Designing a nanobody against Pcc1

The target is the transcription factor Pcc1 from Nitrososphaera, with this sequence: MKSYRAKIRVSAKSSRVAASIHDALAPDLKRLPKTEGRAAISLKNSDIIFDIETPDIASLRASINSYIRLADASYKCIVTAASNN

The starting nanobody, numbered sequentially along its chain, is: QVQLVESGGGSVQAGGSLRLSCVASGDTSSLGMMGWFRQAPGKEREGVAALSTRTGTAYYADSVKGRFTVSLDNAKNTVYLQMNSLKPEDTALYYCAAAGALLLNWYRPKWWDYWGQGTQVTVSA

Structure prediction before any mutation:
Amino acid sequence: MKSYRAKIRVSAKSSRVAASIHDALAPDLKRLPKTEGRAAISLKNSDIIFDIETPDIASLRASINSYIRLADASYKCIVTAASNN
Amino acid sequence: QVQLVESGGGSVQAGGSLRLSCVASGDTSSLGMMGWFRQAPGKEREGVAALSTRTGTAYYADSVKGRFTVSLDNAKNTVYLQMNSLKPEDTALYYCAAAGALLLNWYRPKWWDYWGQGTQVTVSA
Repeated sequence: MKSYRAKIRVSAKSSRVAASIHDALAPDLKRLPKTEGRAAISLKNSDIIFDIETPDIASLRASINSYIRLADASYKCIVTAASNN
Repeated sequence: QVQLVESGGGSVQAGGSLRLSCVASGDTSSLGMMGWFRQAPGKEREGVAALSTRTGTAYYADSVKGRFTVSLDNAKNTVYLQMNSLKPEDTALYYCAAAGALLLNWYRPKWWDYWGQGTQVTVSA
């Protein structure tokens, strides 16, 4: 059975911003549909790294889109929370 | 490399409690997740509980929710599993595991990078 893999590096402006986005994703994992493939999210300095493996290319594309949207939503929540203080 | 050493297993009657400990050593600063798996005789290894090492967010199998609590002492690089209201079906070899990332499929053993040797938990009726 073939598998398709992507590694996505999202570089933030600073290590603090990267860590904040990465950490906000932890509770979001509880809400994602369970999947057979690997989905790993790691933090390295100012980078958030998504490592995704799926059984087909369409699933890979869908996963990439989902994780980017989650990272963007987490960033927006962090910025909004900081502004309200 | 990371080494994991479990302790705290033992025998207890149904309704009792046990606390498992797992000490991590080596390059622990790169860890994203730590957790607990169990394997009963003749069964597949299954995820029990896990947590994010950075935020402490905890994840549980449905079969243990409300009875087990996973926690981390960052100062000691030690993850704990508090097991309350134990049942005979909780009898298993319990393994500590660690990974360098947050894992969406945390409950599957295939994706975890490091493993302990296991500690036995036996719950008698």

Every structure here is a computed model, and whether a replacement strengthens, weakens or maintains binding is a prediction rather than a measurement.

We begin with R to K at position 108, in the nanobody's CDR3. The mutant comes out about level with the starting design in the prediction. R108 forms a salt bridge with the target's E36, whereas lysine keeps the charge but only grazes that residue. The bridge apparently contributes little, and the starting design remains the incumbent.

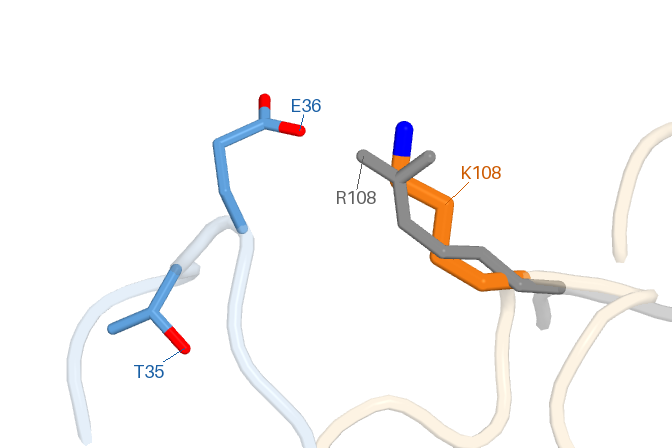
R to K at position 108 beside the target's T35 and E36, with the old side chain gray, the new one orange and target residues blue. In every panel, a dashed line is a polar contact in that particular model; the text counts only contacts that most of the models share.

Next is L to H at position 104, also in CDR3. This mutant outperforms the incumbent in silico and takes its place. Leucine lies against the target's L29, L32, T35 and A39, and pairs with A39 backbone to backbone. Histidine keeps that pairing and the contacts with both leucines, and adds a hydrogen bond to the target's Y67. We can infer that this partly greasy site rewards a side chain that also offers a polar group.

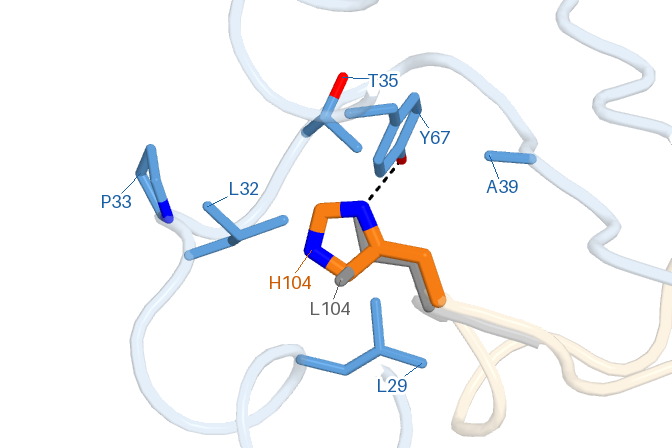
L to H at position 104, among the target's L29, L32, P33, T35, A39 and Y67.

Now we combine S to A at position 52, in CDR2, with A to P at position 101, in CDR3. The pair comes out ahead in the prediction, and both are carried forward. Residue 52 only brushes the target's A26 either way, and proline touches the target's A40 and S42 just as alanine does. Elsewhere, the nanobody's T57 gains contact with the target's P27. Proline may stiffen CDR3 where it meets the target's strand, but we cannot divide the credit between the replacements.

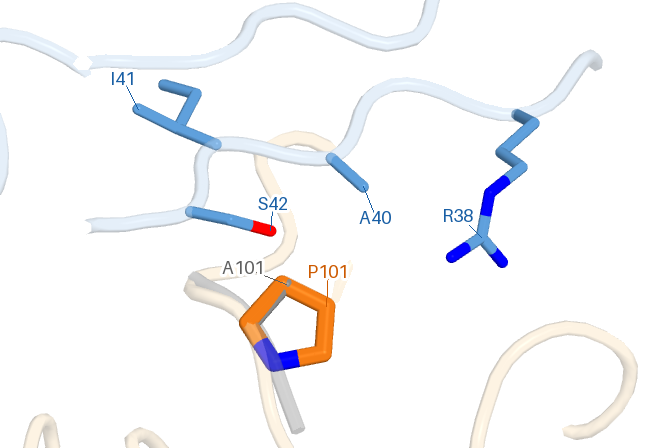
A to P at position 101, next to the target's R38, A40, I41 and S42.

Take Y to I at position 59, in CDR2, with N to I at position 105, in CDR3. In silico, the mutant underperforms badly and cannot be placed reliably on the target. In the incumbent, Y59 hydrogen bonds to the backbone of the target's A26, and N105 to that of its G37. An isoleucine side chain can make neither bond, so either loss could be responsible.

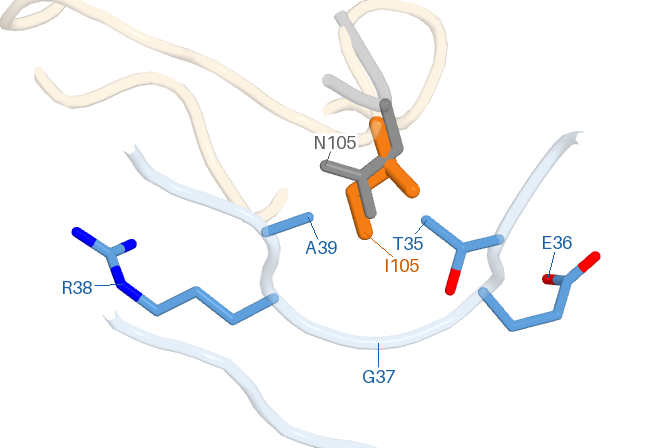
N to I at position 105, laid onto the incumbent's pose, with the target's T35 through A39.

With P to I at position 101 and R to Y at position 108, the mutant comes out behind in the prediction. Isoleucine keeps the target's A40 but loses S42, and tyrosine trades the E36 salt bridge for glancing contact. Since lysine gave up that bridge at no evident cost, suspicion leans toward losing the proline, though tyrosine also removes a charge.

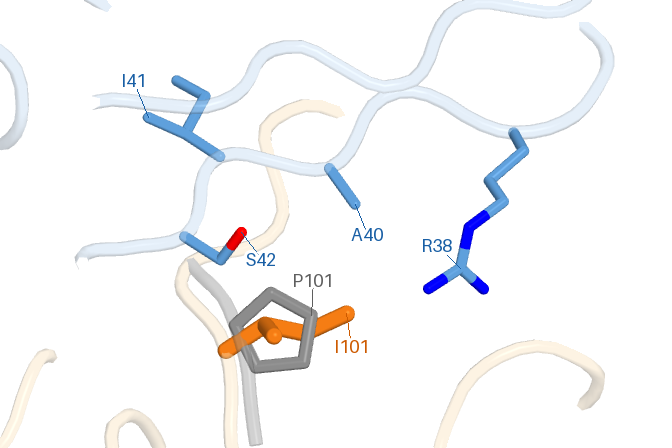
P to I at position 101, facing the target's R38, A40, I41 and S42.

Consider R to P at position 54 in CDR2, L to A at position 102 in CDR3, and R to N at position 108. The prediction puts this mutant far behind, with no dependable binding arrangement. In the incumbent, R54 forms a salt bridge with the target's D23, while L102 rests on the helix at H22 and A26 and pairs with the backbone of the target's I41. Proline removes the charge, alanine removes most of the hydrophobic bulk, and asparagine cannot make the E36 bridge. The damage may well be shared.

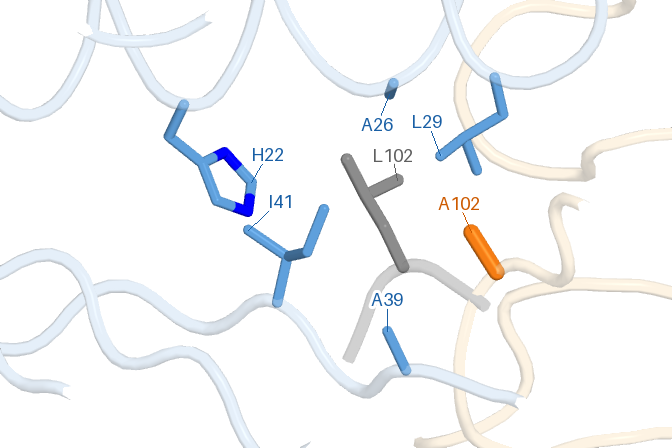
L to A at position 102, with the target's H22, A26, L29, A39 and I41.

Another mutant carries T to D at position 55 in CDR2, P to F at position 101, and L to Y at position 102. It underperforms by a wide margin in silico, and its position on the target is uncertain. T55 sits against the target's D23, so aspartate would bring like charges together. The aromatic rings might also crowd the region where P101 and L102 meet the target's strand and helix.

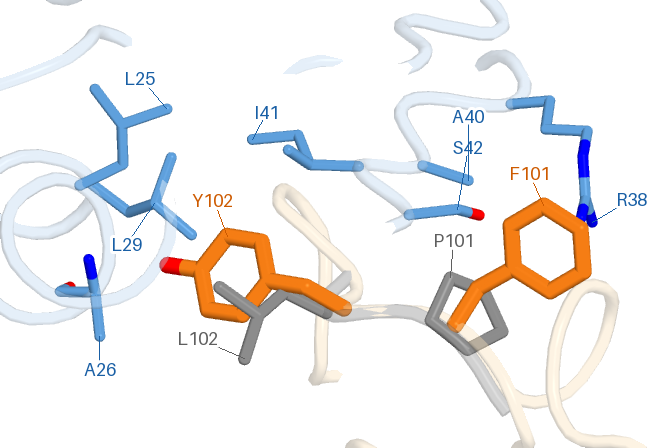
L to Y at position 102 and P to F at position 101, laid onto the incumbent's pose near the target's L25, A26, L29, A40 and I41.

We turn to G to S at position 32 in CDR1, G to R at position 100 in CDR3, and H to R at position 104. Together they come out ahead in the prediction and give us a new incumbent. S32 just skims the target's H22, and R100 makes no lasting contact. R104 gives up histidine's bonds to the target's Y67 and P33, but hydrogen bonds to the backbone of L29, K30 and L32, lies along K34, and keeps the pairing with A39. Arginine suits the end of a helix, where backbone carbonyls are exposed. It is the likeliest contributor, although it is not tested alone.

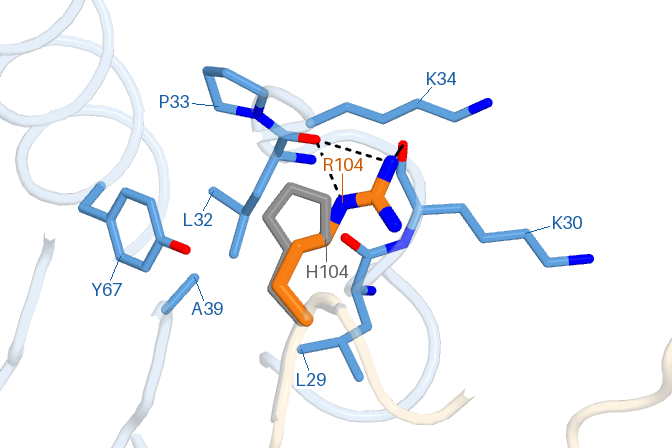
H to R at position 104, surrounded by the target's L29, K30, L32, P33, K34, A39 and Y67.

Now come R to E at position 54, T to P at position 55, and N to S at position 105. The mutant comes out far behind in the prediction, which finds no convincing way to seat it. Glutamate would repel the target's D23, and proline could distort CDR2 beside it. Serine may be too short to reproduce the bonds from N105 to the backbone of the target's T35 and G37.

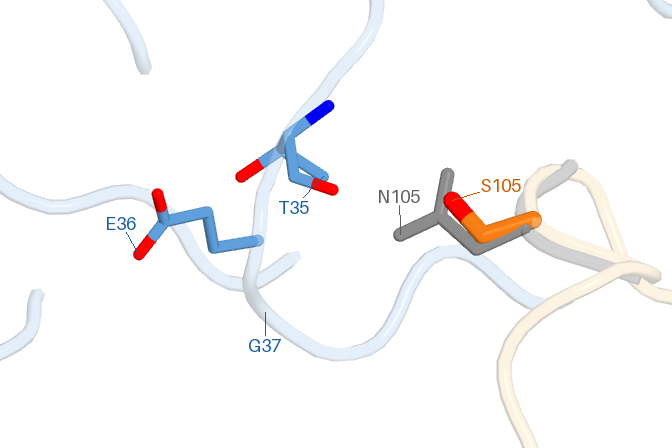
N to S at position 105, laid onto the incumbent's pose beside the target's T35, E36 and G37.

Pairing S to Y at position 32 with L to M at position 102 gives a mutant that underperforms in silico. Locally it looks fuller: tyrosine reaches the target's H22 and L43, and methionine keeps leucine's contacts while also leaning on I41. However, the nanobody's T57 loses the target's P27, Y59 moves from L29 to K30, and R104 loses its bond to L29. Added contact in one place may be unsettling the fit in another.

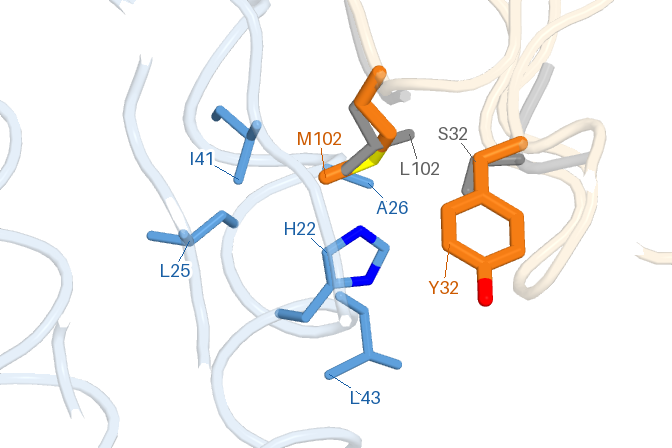
L to M at position 102 and S to Y at position 32, with the target's H22, L25, A26, I41 and L43.

The next mutant has R to Y at position 54, Y to D at position 59, and N to T at position 105. It underperforms severely in silico and yields no trustworthy complex. Tyrosine cannot form the salt bridge with the target's D23, aspartate lacks the ring and reach that Y59 brings to A26 and L29, and threonine may miss the loop backbone. We cannot single out a cause.

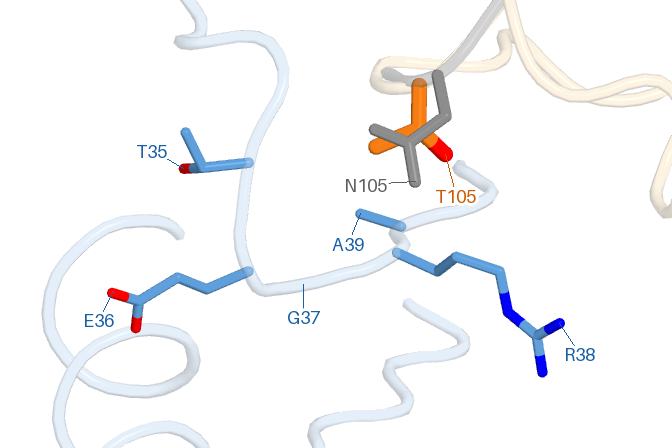
N to T at position 105, alongside the target's T35 through A39.

On its own, W to E at position 111, in CDR3, comes out behind in the prediction. Tryptophan covers the target's G37 and R38. Glutamate gains a salt bridge with R38 but leaves G37, and the nanobody's L103 loses the target's A40. An exposed charge pair seems a poor exchange for a broad ring lying over this loop.

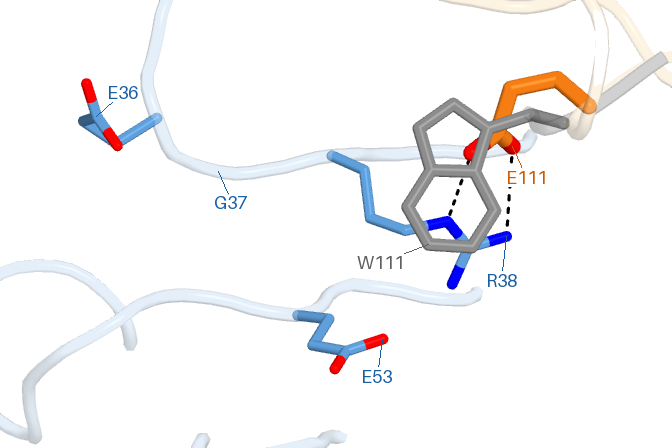
W to E at position 111, near the target's E36, G37, R38 and E53.

For Y to Q at position 107, in CDR3, the prediction is essentially a tie, and the incumbent stays. Tyrosine by now only skirts the target's K34, and glutamine has no consistent partner, so there is probably little to lose here.

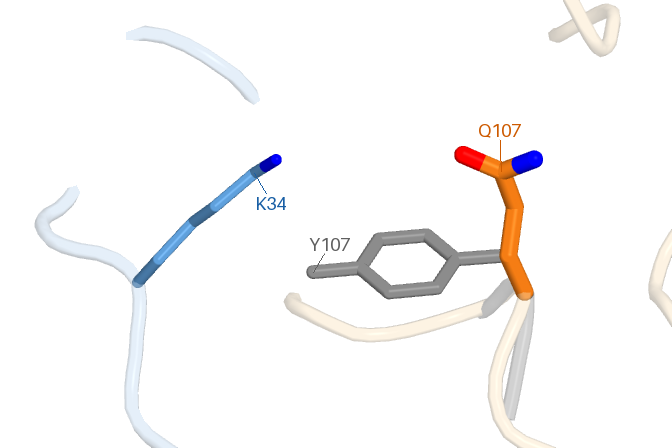
Y to Q at position 107, with the target's K34.

Then we have T to R at position 55, which performs on a par with the incumbent in silico and is not kept. Arginine retains threonine's contact with the target's D23 and extends to A26 and P27. It forms no salt bridge, though, and the extra contact brings no clear predicted benefit.

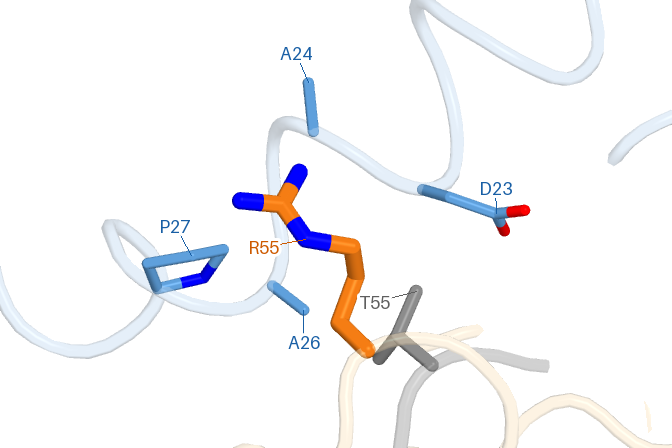
T to R at position 55, by the target's D23, A24, A26 and P27.

A single replacement, L to W at position 102, comes out far behind in the prediction. Tryptophan preserves the backbone pairing with the target's I41 and touches A26 and L29, but loses H22. Meanwhile the nanobody's T57 comes off A26 and P27, and Y59 loses its hydrogen bond to A26. The large ring appears to dislodge CDR2 from the helix.

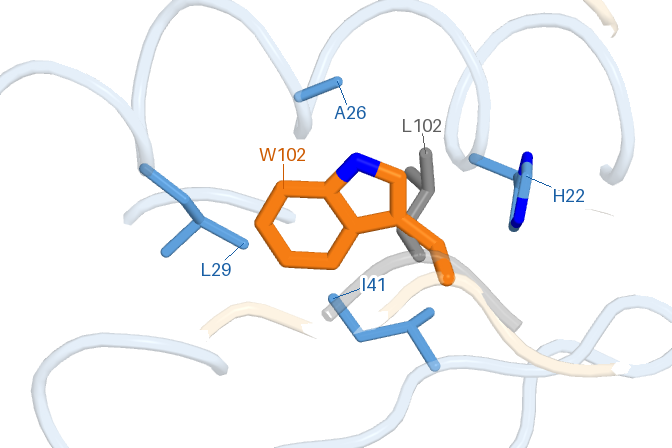
L to W at position 102, among the target's H22, A26, L29 and I41.

With S to G at position 32 and R to L at position 104, both starting residues return, and the mutant underperforms in silico. Glycine loses only a faint touch on the target's H22. Leucine still meets L29, L32 and A39, but its side chain cannot bond to the backbone at the helix end. This supports a role for R104 without isolating it.

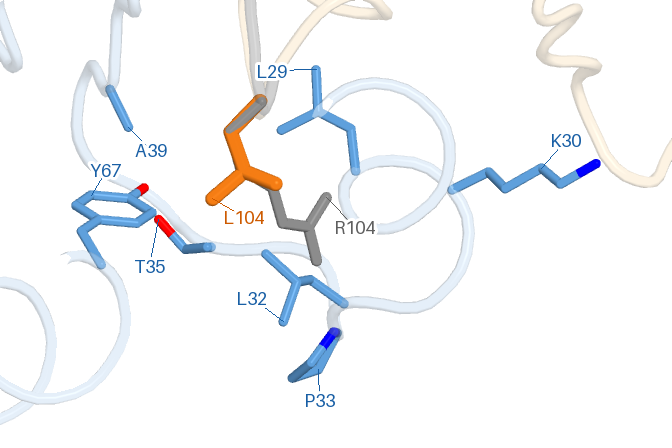
R to L at position 104, with the target's L29, K30, L32, P33, T35, A39 and Y67.

We also have R to T at position 54 with L to F at position 103, in CDR3. The prediction leaves this mutant far behind. Threonine still hydrogen bonds to the target's D23, but the salt bridge is gone. Phenylalanine touches the target's A40 as leucine does, while the neighboring R104 loses some contact with A39. Either the lost charge or the added bulk could explain the drop.

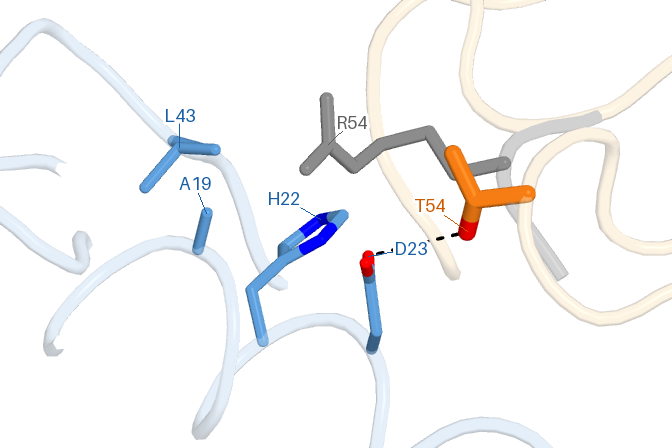
R to T at position 54, with the target's A19, H22, D23 and L43.

The best design overall is the incumbent carrying S32, A52, R100, P101 and R104. It comes out far ahead of the start in the prediction, with a confidently modelled interface, and its sequence is: QVQLVESGGGSVQAGGSLRLSCVASGDTSSLSMMGWFRQAPGKEREGVAALATRTGTAYYADSVKGRFTVSLDNAKNTVYLQMNSLKPEDTALYYCAAARPLLRNWYRPKWWDYWGQGTQVTVSA

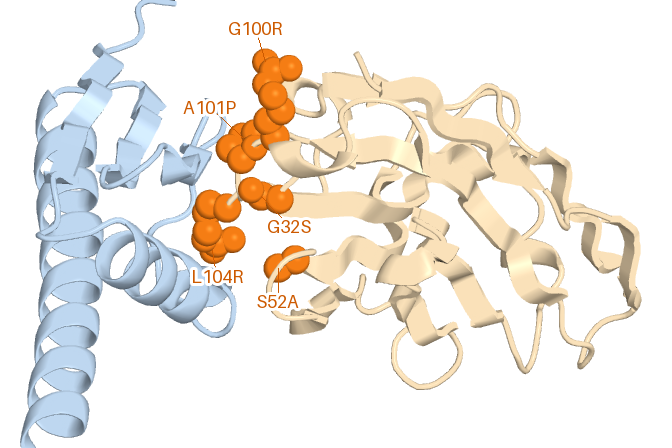
The whole final complex, with the target pale blue, the nanobody pale orange and side chains that differ from the start as orange spheres.

So what does Pcc1 want from a binder? The predictions favor a CDR3 that pairs with the target's strand backbone at A39 and I41, through residues 104 and 102. At 102 they favor a medium-sized hydrophobic side chain, leucine, against the target's H22 and A26. At 104 they favor a hydrogen bond donor with a nonpolar stem, with arginine in the best design reaching the backbone from L29 to L32. Proline at 101 and leucine at 103 sit against the target's A40, and tryptophan at 111 covers its G37 and R38.

The predictions also favor keeping the nanobody's R54 opposite D23, Y59 against A26 and L29, and N105 bonded to the target's loop. Every mutant that alters them fares far worse, although none is altered alone. Positions 55, 107 and 108 each tolerate the single replacement tested there. The things to avoid are a bulky ring at 102, exchanging the ring at 111 for a charge and, more tentatively, acidic residues facing the target's D23.